# A two-helix minibinder against Coxiella burnetii RimM

This site on RimM, a ribosome maturation factor from Coxiella burnetii, posed a problem of mixed chemistry. A binder had to cover aliphatic side chains on the strands and a nearby aromatic patch while accommodating the charged and polar groups around them. All the structures and binding effects described here were computed, and none was measured.

Target sequence: MKSNDKVIIGRLARPYGLRGWIKVVSFTHPIDNLLNHPTWQIQHNNEWQPLKLQAGKLHEPFLVVKLENIDDPETAKHYTNDLIAIERGALGALKEGDYYWTDLIGLAVVNTHGIELGTVDSLIETGSNDVLVVRSKERERLIPYTSYTIQSIDLEKKIIVVEWDADF

Starting binder, 75 residues: QERLRRRLRRLERILKILEEQMKQFEEKARKYAEEGDEDKFFYYVVLYFFYFEIRANILPQMRRLFEEIIREERQ

Predicted structure:
């Protein structure tokens, strides 16, 4: 099993209801992005095992999912705290604005005038839009992660282009 | 406990940046309202309230960190 080829996207939590549904803590942005993957790799008993996603829904502030062959709460309980991953090749193309947080850390940030603003140090989650914390030698900047501000993200070149005034 | 203080100091820096930037956005919004530039006025008003929301998110976190630091100092 190639654990280095896995991308962790969430964690199974406790059972939800009586029919085998399970709460999920999502590590994706948006939080329901992991529902777009029809087969999950579950780290169960220190081994990665594929399980098919049969259904899932957002039940704020968490997700609930139904996985293949888990049909009652006692069976579901055995999966509590198991990590959820997908194969790195299964990440696929994401919509603009739909990136995994770990992919954004470390990217260079340049504005539309070619001015380097720094490197993504971290993200701040809010109730609506996230914020990039962009660090340079001189300062930290807070840049809104919105469709208006983010012009492009190139994960291969490790560059984010933003519409942002360098003075801010 | 030193870890907790470092996290609190980081949030304090972020809060300071937020408050300074909100003042600048308010000043810009006021300027463009006077000039009649509706597009730029709305742009800076939206940024102001966006940062207001960020502030509302981090203040409770800072409070909890401060309370945790105090609790650990008593042990």
């Amino acid at each position: 099993m190639k654990s280095n080829d896995k991308v962790i996207i969430g964690r199974l939590a406790r059972p939800y209801g009586l029919r085998g549904w399970i709460k999920v803590v999502s590590f994706t942005h948006p939080i329901d992005n992991l529902l777009n993957h029809p087969t999950w790799q579950i780290q169960h008993n220190n081994e990665w095992q594929p399980l098919k996603l049969q259904a899932g829904k957002l039940h704020e502030p968490f997700l609930v999912v139904k996985l293949e062959n888990i049909d009652d709460p006692e069976t579901a309980k055995h999966y509590t705290n198991d990590l959820i991953a997908i194969e790195r090749g299964a990440l696929g193309a994401l919509k603009e604005g739909d990136y995994y947080w770990t992919d954004l850390i470390g990217l260079a940030v340049v504005n539309t005038h070619g001015i380097e603003l720094g490197t993504v140090d971290s993200l701040i989650e809010t109730g609506s839009n996230d914020v990039l914390v962009v660090r340079s030698k001189e300062r930290e900047r807070l840049i809104p992660y919105t469709s208006y501000t983010i012009q492009s993200i190139d994960l291969e070149k490790k560059i984010i282009v933003v519409e942002w005034d360098a003075d801010f | 406990q030193e870890r907790l203080r470092r996290r609190l100091r980081r949030l304090e820096r972020i809060l300071k940046i937020l408050e300074e930037q909100m003042k600048q956005f308010e000043e810009k919004a006021r300027k463009y309202a006077e000039e009649g530039d509706e597009d730029k006025f709305f742009y800076y008003v939206v940024l102001y309230f966006f940062y207001f929301e960020i502030r509302a998110n981090i203040l409770p976190q800072m409070r909890r960190l401060f309370e945790e630091i105090i609790r650990e100092e008593r042990q």

In the starting model, the binder's first helix laid Ile14, Ile17 and Leu18 across target Leu142, while its Arg10 and Arg13 reached acidic residues. The second helix brought Phe50, Tyr51 and Ile54 to the surface around target Val131 and Pro144. Both helices met the target's Trp164 and Phe168. Each trial edited the template, meaning the best design so far.

## The second helix, from Val131 to Phe168

The first trial combined R10A, Y44F and F50Y and was predicted to weaken binding. In the template, Arg10 had formed salt bridges with target Asp121 and Glu140 and a hydrogen bond to Ser122. Tyr44 had touched target Phe168, and Phe50 had rested on Asn129, Val131 and Pro144. The variant could not be placed reliably, and no single edit could be blamed. All three were discarded.

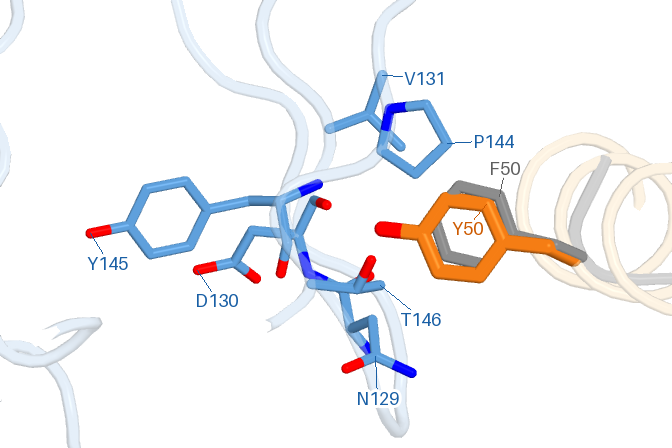
F50Y near target Asn129, Val131 and Pro144, with the variant laid onto the earlier pose, the old side chain gray, the new one orange and target residues blue. Only one of the repeated predictions is pictured each time, with dashes for its possible hydrogen bonds; the text follows the consensus of the predictions, so the two can differ.

I54R left predicted binding about the same and was not kept. Ile54 had lain against target Val131, whereas the arginine only grazed Thr126, Ser128 and Val131. Binder Phe50 lost its contact with Asn129, but Gln21 and Gln24 gained hydrogen bonds to the target backbone, which may have compensated.

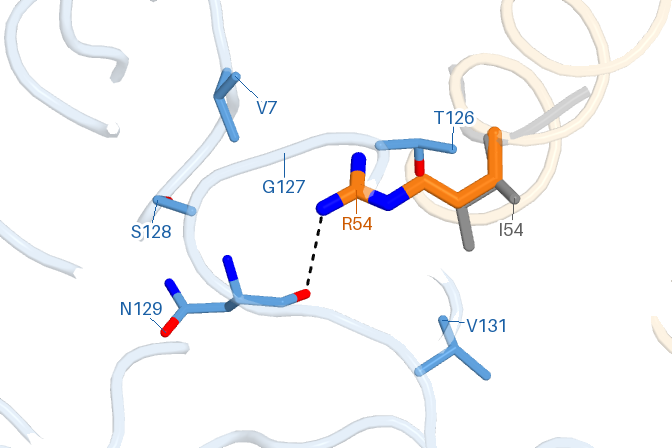
I54R beside target Thr126, Ser128 and Val131, with the old binder laid onto the new pose.

F50A was predicted to weaken binding, and the template stood. A methyl group replaced the ring that had spanned target Asn129, Val131 and Pro144, and no dependable pose remained. The ring probably supplied buried surface that helped seat the helix.

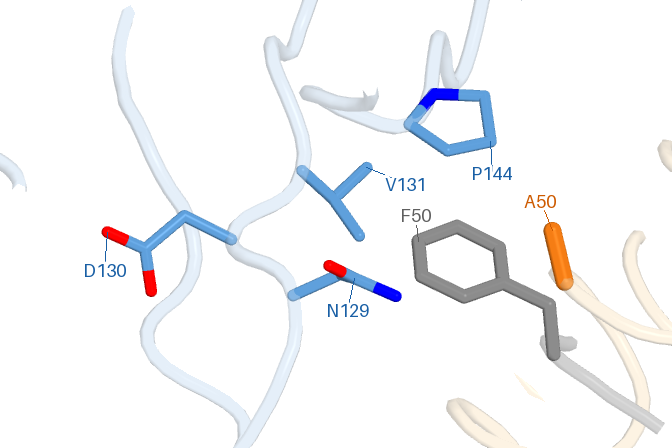
F50A with target Asn129, Val131 and Pro144.

Y44N made little difference to predicted binding and was set aside. The small amide scarcely reached target Phe168, and binder Gln24 also slipped off that ring. Evidently the tyrosine's contact was dispensable.

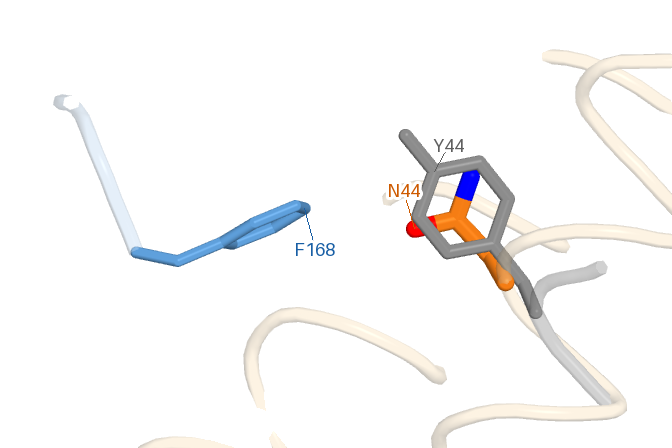
Y44N opposite target Phe168.

At the same position, Y44F was predicted to strengthen binding, and it entered the template. Phenylalanine kept the contact with target Phe168 without the hydroxyl. Elsewhere, binder Gln24 gained a hydrogen bond to the backbone of Asp167, and the backbone of Phe50 gained one to Asn129. A wholly nonpolar ring may have suited this aromatic neighbor better than either polar side chain. The result also pointed to R10A or F50Y as the likelier trouble in the first trial.

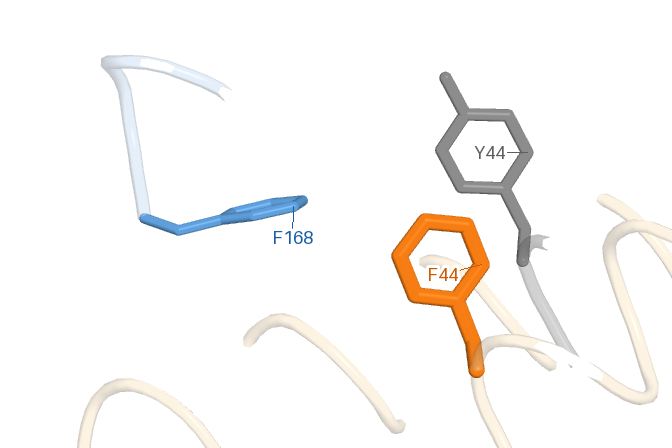
Y44F next to target Phe168.

## The first helix over Glu140 and Leu142

With I17L, predicted binding was essentially unchanged, so isoleucine stayed. Leucine lay against target Glu140 and Leu142 just as its isomer had, suggesting that the position of the branch mattered little.

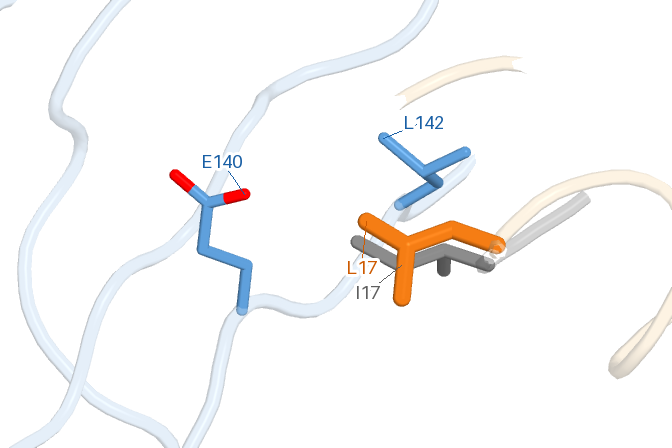
I17L against target Glu140 and Leu142.

I17E was predicted to weaken binding greatly and was dropped. No credible complex emerged. The edit put a carboxylate where hydrocarbon had covered target Leu142 and Glu140, so the likely costs were burial of a charge and repulsion from the target's glutamate.

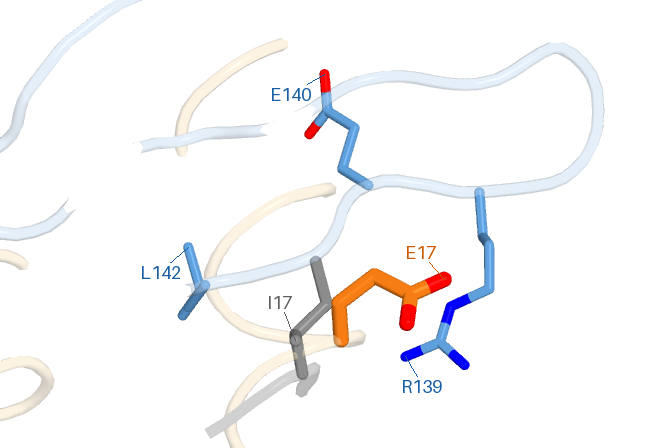
I17E near target Arg139, Glu140 and Leu142.

## Along the Thr126 and Asn129 edge

Together, R13A, E53R and I54L were predicted to weaken binding, and none was retained. Ala13 gave up the salt bridge to target Glu140, although Arg10 picked one up there while losing its bond to Ser122. Arg53 did not maintain the hydrogen bond that Glu53 had made to target Asn129, and the bond from Phe50's backbone to Asn129 also went. Leu54 merely brushed the surface around Thr126 and Val131, where isoleucine had sat snugly. The cost could not be divided among the edits.

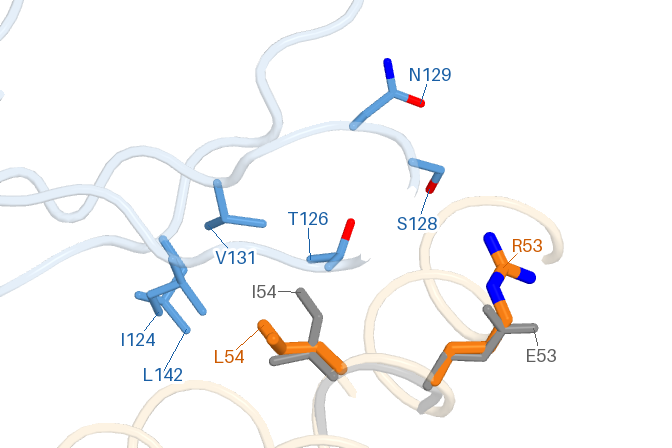
I54L and E53R by target Thr126, Asn129 and Val131.

E53K alone was also predicted to weaken binding, leaving the template as it was. Lysine found no lasting partner in place of target Asn129, which also lost its contacts with binder Ile54 and the Phe50 backbone. A new hydrogen bond from Gln21 to the backbone of target Leu142 did not make up for this. In this template, the glutamate may have helped hold the Asn129 loop against the helix.

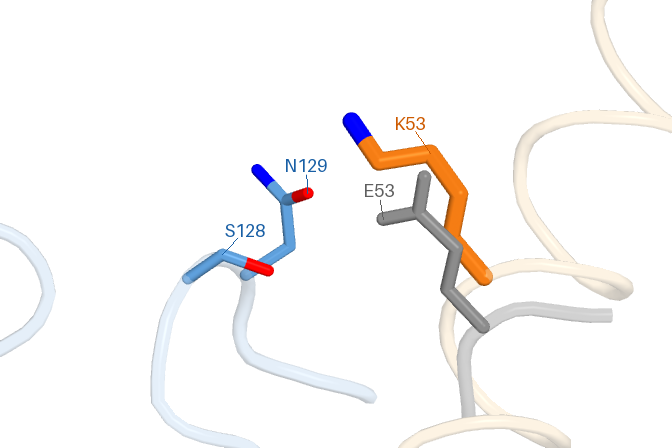
E53K near target Ser128 and Asn129.

N57D had no appreciable effect on predicted binding and was not adopted. Aspartate, nearly the same shape as asparagine, preserved the contact with target Thr126. The added charge was presumably tolerable at this peripheral spot.

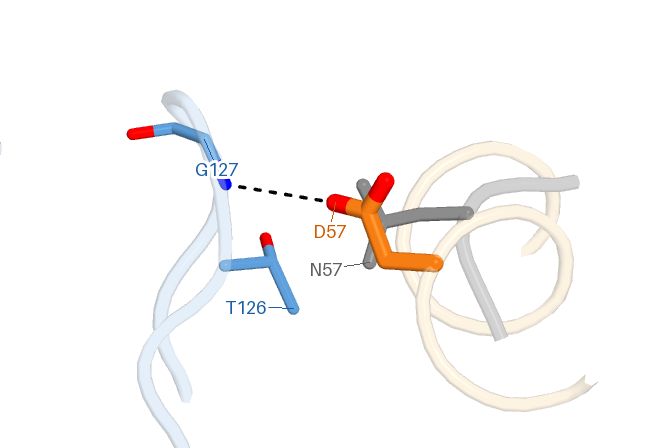
N57D beside target Thr126 and Gly127.

## Across Leu142, Pro144 and the aromatic patch

A large weakening of binding was predicted for F44H, L47F and I54K together, and the set was abandoned. The old side chains had covered target Phe168, Trp164 and the Val131 area, respectively, and the variant had no trustworthy pose. Added polarity at 44 and 54 or crowding at 47 could have contributed. Asparagine at 44 and arginine at 54 had each been tolerated earlier, however, so polarity alone was not an obvious explanation.

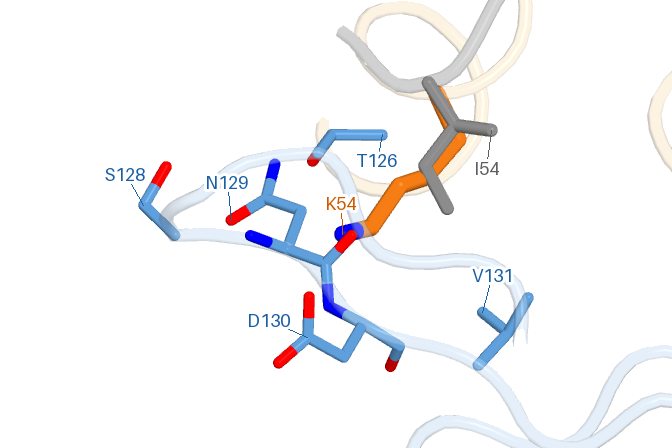
I54K near target Thr126, Asn129 and Val131, with the variant laid onto the earlier pose.

Y51F was predicted to strengthen binding and was carried forward. Tyr51 had hydrogen-bonded to the backbone of target Leu142 and touched Leu142, Pro144 and Trp164. Phe51 kept only the Leu142 and Pro144 packing, while binder Gln21 settled against Leu142 and took over the backbone bond. The hydroxyl may have cost more to bury than its hydrogen bond repaid.

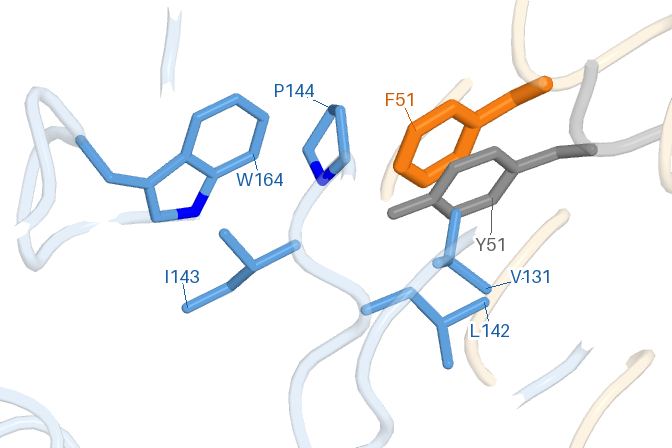
Y51F among target Leu142, Pro144 and Trp164.

Combining Q21L, F51W and I54F left predicted binding roughly level, so the template was unchanged. Leu21 exchanged its predecessor's hold on target Leu142 for contact with Trp164, still touching Phe168. The larger Trp51 additionally reached Val131, and Phe54 reached Ile124. Meanwhile, binder Arg10 lost its salt bridge to Asp121, Leu18 left Leu142, and Gln24 lost its bond to Asp167. The gains and losses may have cancelled.

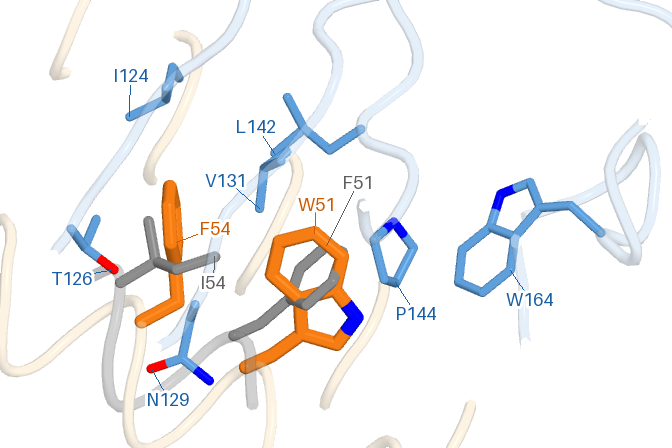
I54F and F51W over target Ile124, Val131, Leu142 and Pro144.

The combination of Q21L, Q24M and R64K was predicted to strengthen binding and became the template. Leu21 and Met24 gave up the glutamines' hydrogen bonds to the backbones of target Leu142 and Asp167, but both stayed against Phe168. Binder Phe51 regained contact with Trp164, and neither arginine nor lysine at 64 engaged the target consistently. More nonpolar surroundings for Phe168 were a plausible explanation, although no edit was tested alone.

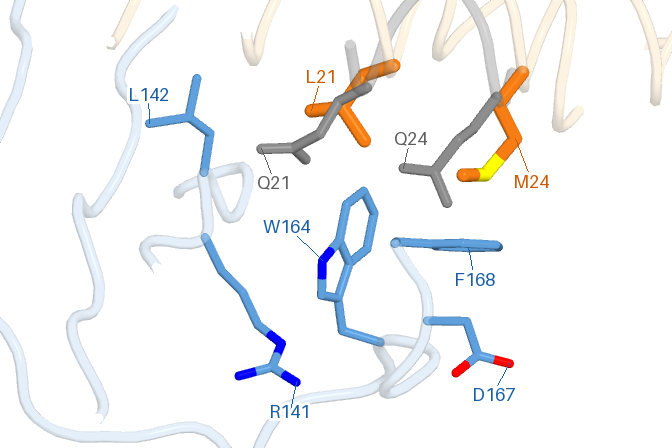
Q21L and Q24M near target Leu142, Asp167 and Phe168.

## The Asn129 loop

On this template, E53K left predicted binding about the same and was not taken up. Glu53 was by now only skimming target Asn129, and lysine did likewise, though the Phe50 backbone bond again disappeared. The contrast with the earlier E53K trial suggested that the glutamate mattered only while it made its own hydrogen bond.

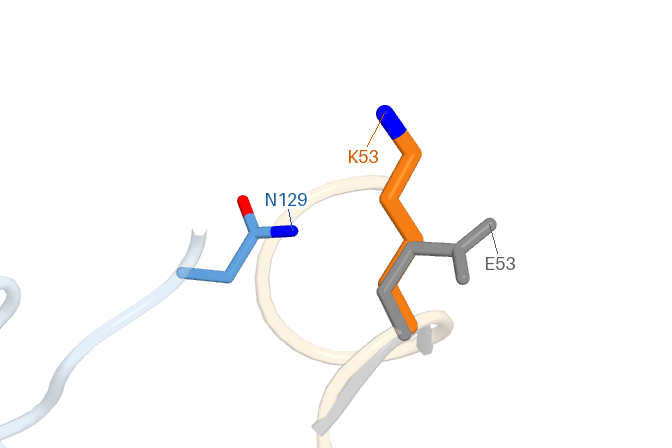
E53K beside target Asn129.

## What the site favored

The best design carried Q21L, Q24M, Y44F, Y51F and R64K, and was predicted to bind far more strongly than the start, with a confidently modelled interface.

Final binder: QERLRRRLRRLERILKILEELMKMFEEKARKYAEEGDEDKFFYFVVLYFFFFEIRANILPQMRKLFEEIIREERQ

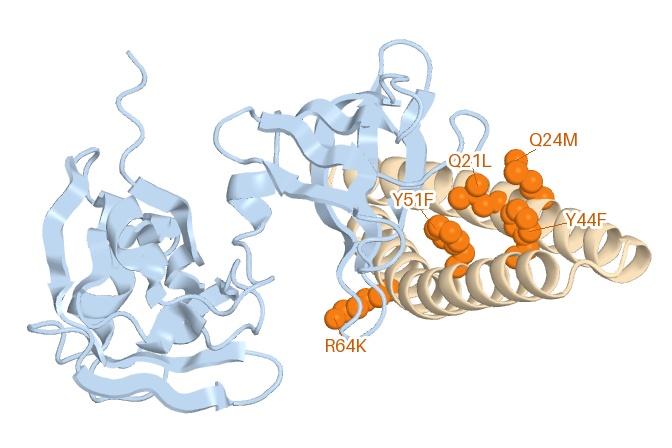
The final complex, with the target pale blue, the binder pale orange and side chains that differ from the start as orange spheres.

The predictions favored a largely nonpolar binder face. Position 50 needed a large side chain over target Val131 and Pro144, with phenylalanine serving well, and position 17 needed an aliphatic one, isoleucine or leucine, over Leu142. Phenylalanine was preferred to tyrosine at 44 and 51. Leu21 and Met24, favored as part of a set, joined Phe25 and Leu47 in covering the target's Phe168 and Trp164 patch.

Around the rim, Arg10 and Arg13 retained polar contacts with target Ser122 and Glu140, although their individual worth was untested. Positions 54 and 57 tolerated some variation without a predicted gain. The predictions argued against an acid at 17, a tiny side chain at 50, and a charge reversal at 53 when the glutamate there was hydrogen-bonded to target Asn129.